The target is an acyl-CoA thioesterase from Hyphomicrobiales. Its site brings together a strand and loops near the N-terminus, a helix with the loop that follows it, and the C-terminal helix. The binder is a nanobody of 125 residues, numbered sequentially along the chain rather than by an antibody scheme. Nothing here is measured: structures and binding effects alike are computational predictions.

Target sequence: MSGGEGRVWTSEARLRFADLDGLGHVNSLSLAALVEDGRMRIILDMPMTPLSEFMLVSFSMQYLAPAGIEPDVTVTTTLTRVGRSSFTLSHTLEQANTCLARAESVVVHVDKKARKSLPLSEEQLQFLQ

Starting nanobody: DVQLVESGGGLVQPGGSLRLSCAASGRTLRYWPTGWFRQAPGKAREFVVAIYRERIRKDAVSLEGRFTISRDNAKNTVYLQINSLRPEDTAVYYCASSRHFSFNSRVLEKDMNYWGQGTLVTVSS

Predicted complex (target, then binder):
Amino acid sequence: MSGGEGRVWTSEARLRFADLDGLGHVNSLSLAALVEDGRMRIILDMPMTPLSEFMLVSFSMQYLAPAGIEPDVTVTTTLTRVGRSSFTLSHTLEQANTCLARAESVVVHVDKKARKSLPLSEEQLQFLQ
Amino acid sequence: DVQLVESGGGLVQPGGSLRLSCAASGRTLRYWPTGWFRQAPGKAREFVVAIYRERIRKDAVSLEGRFTISRDNAKNTVYLQINSLRPEDTAVYYCASSRHFSFNSRVLEKDMNYWGQGTLVTVSS
């Protein structure tokens, strides 16, 4: 991979009044929801087998700066690791050149009938890498 | 190792049609943003149209409906059909692909990681 970095996805999110706390700052749960949206958009594009399900098994987030209602928040999601049945995403949220937060997601491919890990398919690997 | 090879350019009359091909090796184009840019003589290279999975991303050049992108997954090839050709369509057409997909943004030249050699389309005046 170029620069040792995996695949990258970005999205921009318009914030709403409902995302603010009483002090005019974007609340931490709203920021986590932006990360979830970015992750889910990638998973929805994933090639699926008849048994495929993807489950979030680990999520961590560090809040680094307060966010305001504008400008839009840019969510950047980078593939950082691909395992046999899992992959790891790194997330950053930025607003006006300020890093608001960093996060990490570990997602596992699961056989939805057997309810155990399922190796990533060849097509899923081609999508991710 | 990703390689993109364009073909199908040539000399055409105004009002004619042409289909350009971009064959890829080293990557499955269905899962990666892939599209077409063009560069007219003396002009900056400009985005035409791109495809990622079943999403098509257009810009002012392609919004008129004269440009249609398609992909043959079995041949790992992306096509650009250009109809109703005009002299202003004269340009070198480049296939490009990216590791980066933006859900909300326009396709930018700087985001492309892999480029073909280009194929010349000349529309006689």
């Amino acid at each position: 991979m170029s620069g040792g970095e995996g695949r990258v996805w970005t999205s921009e999110a318009r914030l709403r009044f409902a995302d603010l706390d009483g002090l005019g700052h974007v609340n931490s749960l709203s920021l986590a929801a932006l990360v979830e949206d970015g992750r889910m958009r990638i998973i929805l594009d994933m090639p699926m087998t008849p048994l495929s399900e993807f489950m979030l098994v680990s999520f961590s987030m560090q809040y680094l700066a307060p966010a305001g209602i504008e400008p839009d928040v840019t969510v950047t999601t980078t593939l950082t690791r691909v395992g046999r049945s899992s992959f790891t995403l790194s997330h950053t949220l930025e607003q006006a050149n300020t890093c608001l937060a960093r996060a990490e997601s570990v997602v596992v491919h699961v056989d939805k009938k057997a309810r155990k890990s399922l190796p990533l398919s060849e097509e899923q690997l081609q999508f991710l890498q | 190792d990703v390689q993109l090879v364009e073909s199908g350019g040539g000399l055409v009359q105004p009002g004619g049609s042409l289909r350009l091909s971009c064959a890829a090796s080293g990557r499955t184009l269905r899962y990666w943003p892939t599209g077409w840019f063009r560069q007219a003589p003396g002009k900056a290279r400009e985005f035409v149209v791109a495809i990622y999975r079943e999403r098509i991303r257009k810009d002012a050049v392609s919004l008129e409906g004269r440009f249609t992108i398609s992909r043959d997954n079995a041949k790992n090839t992306v096509y650009l059909q250009i109809n109703s050709l005009r002299p202003e369509d004269t340009a070198v057409y480049y296939c490009a692909s990216s590791r980066h997909f933006s859900f909300n943004s326009r396709v930018l030249e700087k985001d492309m990681n892999y480029w073909g050699q280009g194929t010349l389309v000349t529309v006689s005046s």

The target's strand runs from V8 to E12, the first of the two helices carries R41, I42 and D45, and the other carries E123, Q126 and F127. Each variant makes one edit to the baseline, the best design up to that point.

## Variant 1: Y52H

Problem: The binder's Y52, in CDR2, hydrogen-bonds to the target's D45. Does Y52H enhance binding?

Solution: No, predicted binding is greatly diminished. The model cannot place this variant on the target with confidence. Histidine is shorter than tyrosine and may be unable to reach the D45 carboxylate.

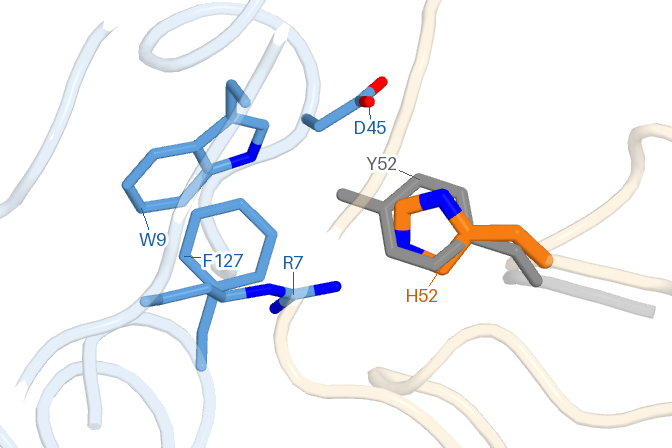
Y52H near target residues R7, W9, D45 and F127, with the old side chain gray, the new one orange and the target's residues blue. The close-ups each come from a single predicted structure, whose polar contacts are dashed; the text follows the consensus of the predictions, so the two can differ.

## Variant 2: F103Y

Problem: In CDR3, F103 rests against the target's W9, S11, R41 and I42, and its backbone pairs with that of T10. What does F103Y mean for binding?

Solution: It improves predicted binding, and F103Y joins the baseline. Tyrosine gives up the I42 contact, keeps the others, and adds hydrogen bonds to D45 and the backbone of R41. The binder's N104 also comes to lie against the target's E12. The added hydroxyl probably finds polar partners that phenylalanine cannot use.

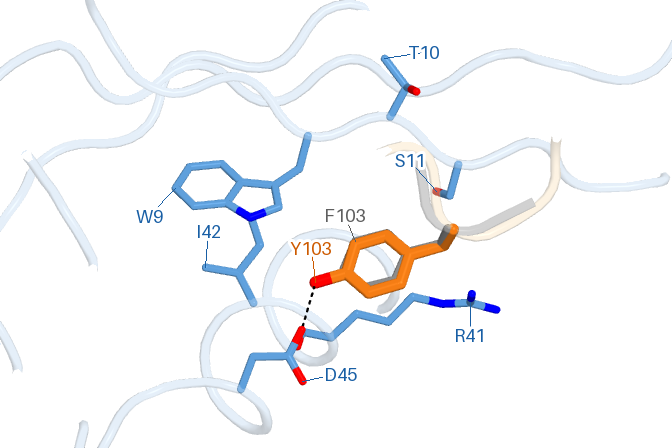
F103Y with target residues W9, T10, S11, R41, I42 and D45.

## Variant 3: F101L

Problem: F101, also in CDR3, lies against the target's W9 and makes backbone hydrogen bonds with V8 and T10. Explain what F101L does to binding.

Solution: It impairs binding in the model. Leucine keeps these contacts, but W9 loses a hydrogen bond from the binder's Y52 and its packing with the binder's H100. A flat aromatic ring may organize the residues around this tryptophan better than a branched side chain does.

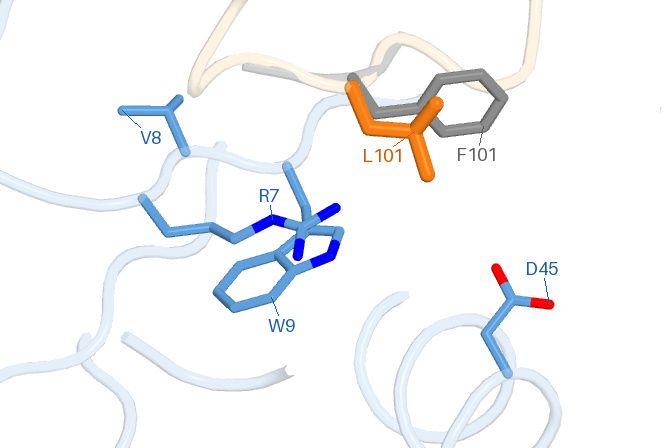
F101L with target residues R7, V8, W9 and D45.

## Variant 4: R53P

Problem: R53, in CDR2, donates a hydrogen bond to the backbone of the target's D45. Is R53P predicted to improve on the baseline?

Solution: No, it is a large step backward, and no reliable pose emerges. Proline has no hydrogen-bond donor, which is the likely cause, and its ring may also distort the loop.

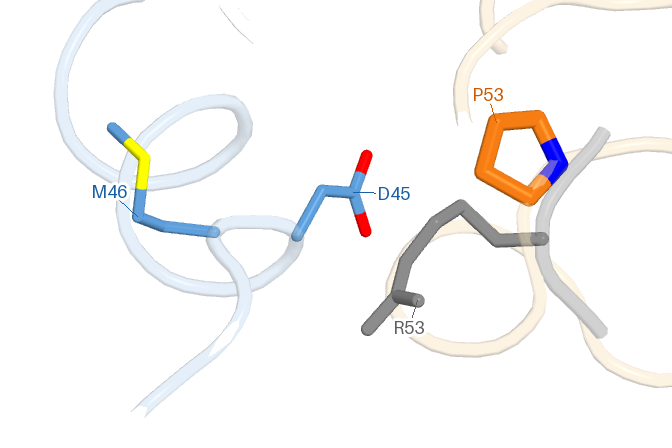
R53P laid onto the earlier design's pose, with target residues D45 and M46.

## Variant 5: T28S

Problem: In the current baseline, T28 of CDR1 only grazes the target's Q126. How does T28S compare in affinity?

Solution: Its predicted affinity matches the baseline closely, and T28 stays. Serine brushes Q126 just as lightly, while the binder's W32 gains a hydrogen bond to the backbone of the target's Q129. Threonine's methyl group seems to contribute little.

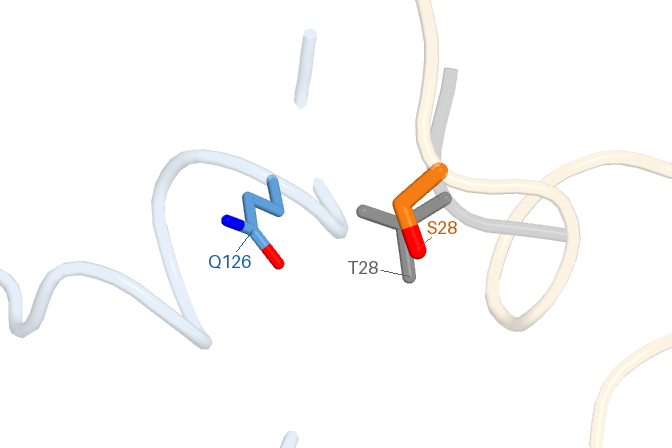
T28S beside target residue Q126.

## Variant 6: P33G

Problem: P33, in CDR1, makes only faint contact with the target's R7. Is P33G worth making?

Solution: Probably not; binding is predicted to fall. Glycine has no lasting contact with the target, and the binder sits in a different pose. Proline restricts the backbone whereas glycine frees it, so P33 may matter mainly for holding the loop's shape.

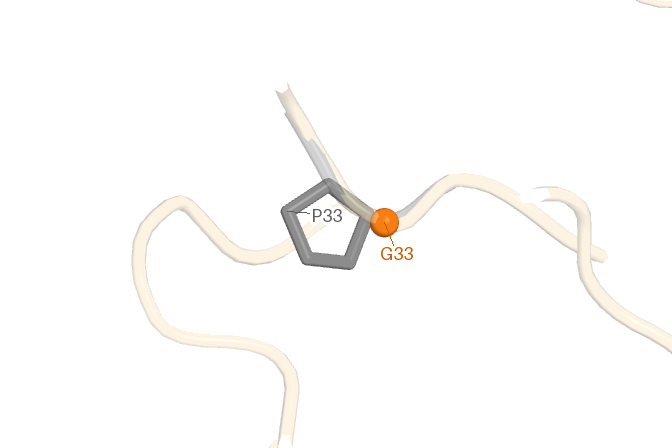
P33G, with the old binder laid onto the new pose and no target residue close enough to draw.

## Variant 7: R30F

Problem: R30, in CDR1, forms a salt bridge with E123 on the target's C-terminal helix. Is binding enhanced by R30F?

Solution: No, computed binding drops sharply, and the variant's placement becomes uncertain. A rigid, hydrophobic ring is probably a poor substitute for a flexible, positive side chain next to a glutamate.

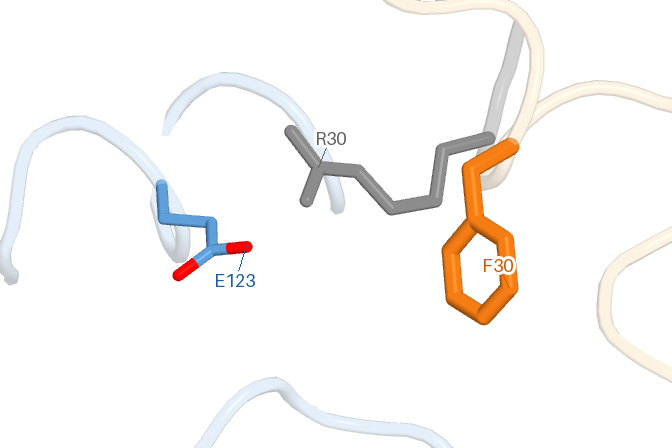
R30F beside target residue E123.

## Variant 8: R55K

Problem: R55, in CDR2, forms a salt bridge with the target's D45. Briefly, what is the effect of R55K?

Solution: It impairs predicted binding. Lysine still makes the salt bridge, so the contacts do not explain the loss. Arginine's broad guanidinium group can engage a carboxylate with two donors at once, which may suit D45 better.

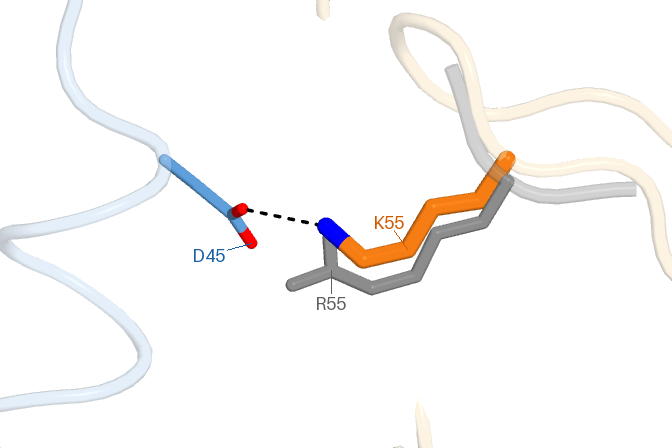
R55K beside target residue D45.

## Variant 9: F101Y

Problem: Return to the binder's F101, with its ring on the target's W9 and its backbone paired with V8 and T10. Explain what F101Y does to binding.

Solution: It enhances predicted binding, and F101Y is carried forward alongside F103Y. The contacts are unchanged and do not account for the gain. Taken with the leucine result, this suggests that the position prefers an aromatic ring and has room for a hydroxyl.

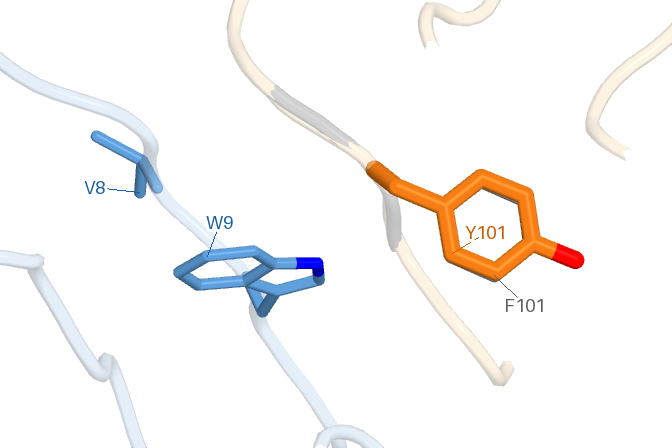
F101Y with target residues V8 and W9.

## Variant 10: R30K

Problem: The baseline still has R30 in its salt bridge with the target's E123. Would R30K be an improvement?

Solution: No, the two are predicted to be roughly equal, and R30 stays. Lysine makes only glancing contact with E123, so the salt bridge itself appears dispensable. Set against phenylalanine, this suggests that a flexible, positive side chain is enough here.

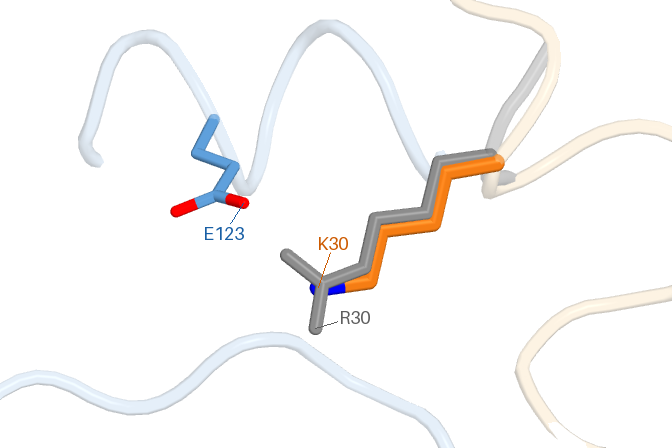
R30K beside target residue E123.

## Variant 11: E54D

Problem: E54 sits in CDR2 between R53 and R55 but has no persistent contact with the target. How does E54D compare with the baseline in affinity?

Solution: The computed affinities are about the same, and the edit is not kept. Aspartate does not engage the target either. Shortening a side chain that has no partner, while keeping its charge, probably disturbs little.

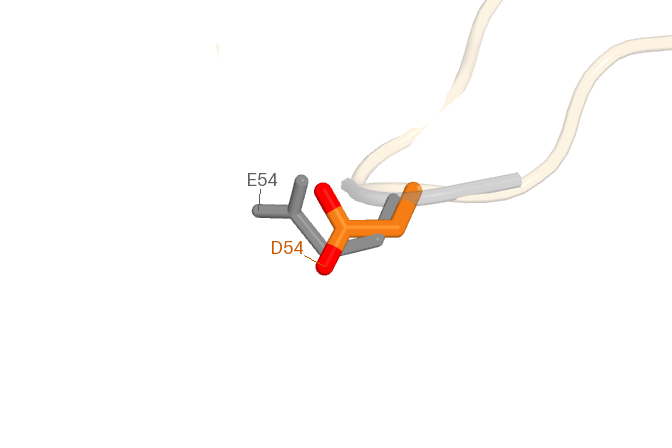
E54D, with no target residue close enough to draw.

## Variant 12: R53L

Problem: The binder's R53 now lies against the target's D45 as well as hydrogen-bonding to its backbone. Is R53L worth it?

Solution: Probably not; binding is predicted to fall steeply, with no trustworthy pose. Leucine lacks proline's backbone constraint yet fares similarly. Both remove a long, positive hydrogen-bond donor, which is probably what this acidic patch needs.

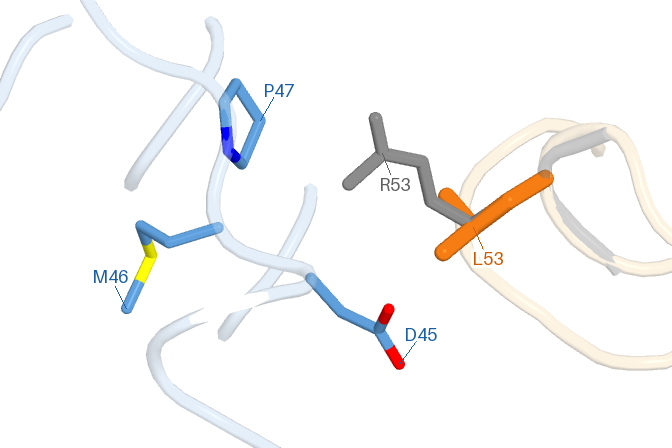
R53L laid onto the earlier design's pose, with target residues D45, M46 and P47.

## Variant 13: D111I

Problem: D111, late in CDR3, makes no regular contact with the target. Does D111I enhance binding?

Solution: No, predicted binding is much diminished. Isoleucine also stays clear of the target, but the binder's W32 loses its packing on the target's R7, and the binder's R99 loses its packing on E5. The aspartate may support the loop arrangement that presents those residues.

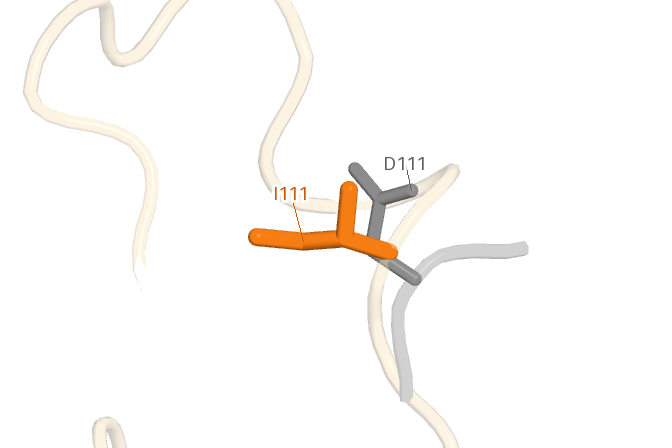
D111I, with no target residue near enough to show.

## Variant 14: S105G

Problem: S105 follows the CDR3 stretch that meets the target's strand, and has no steady contact of its own. What does S105G mean for binding?

Solution: It improves predicted binding, and S105G enters the baseline. Glycine adds no contact to explain this. It can adopt backbone angles that are awkward for serine, so it may ease the loop's turn away from the strand.

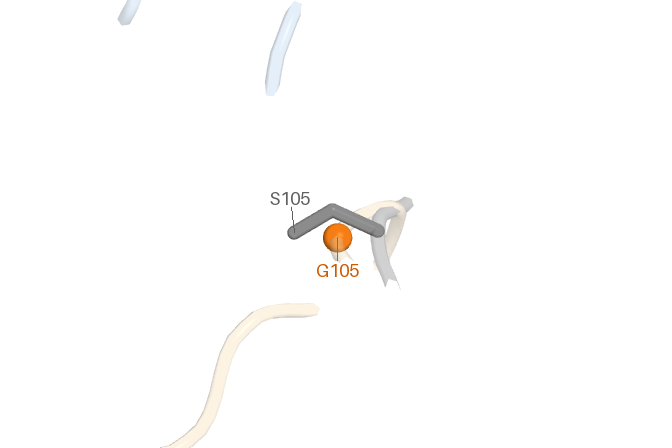
S105G, with no target residue close enough to draw.

## Variant 15: H100E

Problem: H100, in CDR3, lies across the target's V8, W9 and T10 and hydrogen-bonds to T10. Explain what H100E does to binding.

Solution: It severely impairs binding in the model, which no longer settles on a dependable pose. Glutamate probably cannot replace the ring's packing, and it brings a negative charge to an uncharged stretch of the strand.

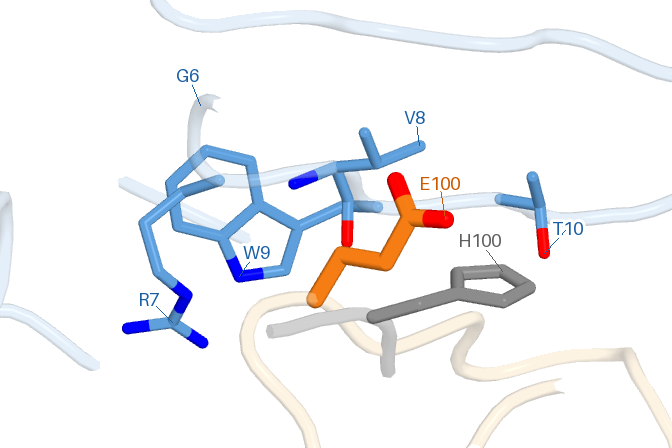
H100E laid onto the earlier design's pose, with target residues G6, R7, V8, W9 and T10.

## The resulting design

The best design is F101Y/F103Y/S105G, with all three edits in CDR3. It is predicted to bind far better than the starting nanobody, and its interface is modelled with confidence.

Final nanobody: DVQLVESGGGLVQPGGSLRLSCAASGRTLRYWPTGWFRQAPGKAREFVVAIYRERIRKDAVSLEGRFTISRDNAKNTVYLQINSLRPEDTAVYYCASSRHYSYNGRVLEKDMNYWGQGTLVTVSS

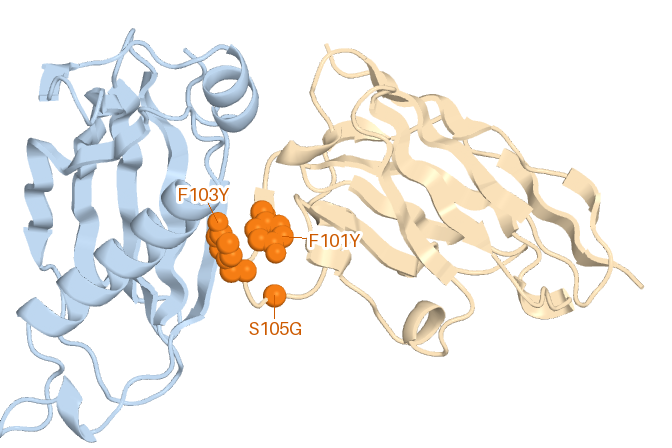
The final complex, with the target pale blue, the binder pale orange and the side chains that differ from the start as orange spheres.

## What this target wants

Along the target's strand, the predictions favor a CDR3 that pairs backbone to backbone with V8 and T10 and covers W9 with rings. That means histidine rather than glutamate at binder position 100, and tyrosine over phenylalanine or leucine at 101. Tyrosine also suits 103, where it reaches the target's R41 and D45.

Around D45, they favor long hydrogen-bond donors: the binder's Y52, R53 and R55. Avoid histidine at 52, proline or leucine at 53, and even lysine at 55.

CDR1 meets the C-terminal helix, with the binder's Y31 and W32 also touching the target's R7, though neither is varied here. Position 28 accepts threonine or serine, and position 30 accepts arginine or lysine but not phenylalanine.

Among binder residues with little or no contact, position 54 tolerates either acid, but the predictions favor glycine at 105 and the retention of P33 and D111, probably for the sake of loop shape.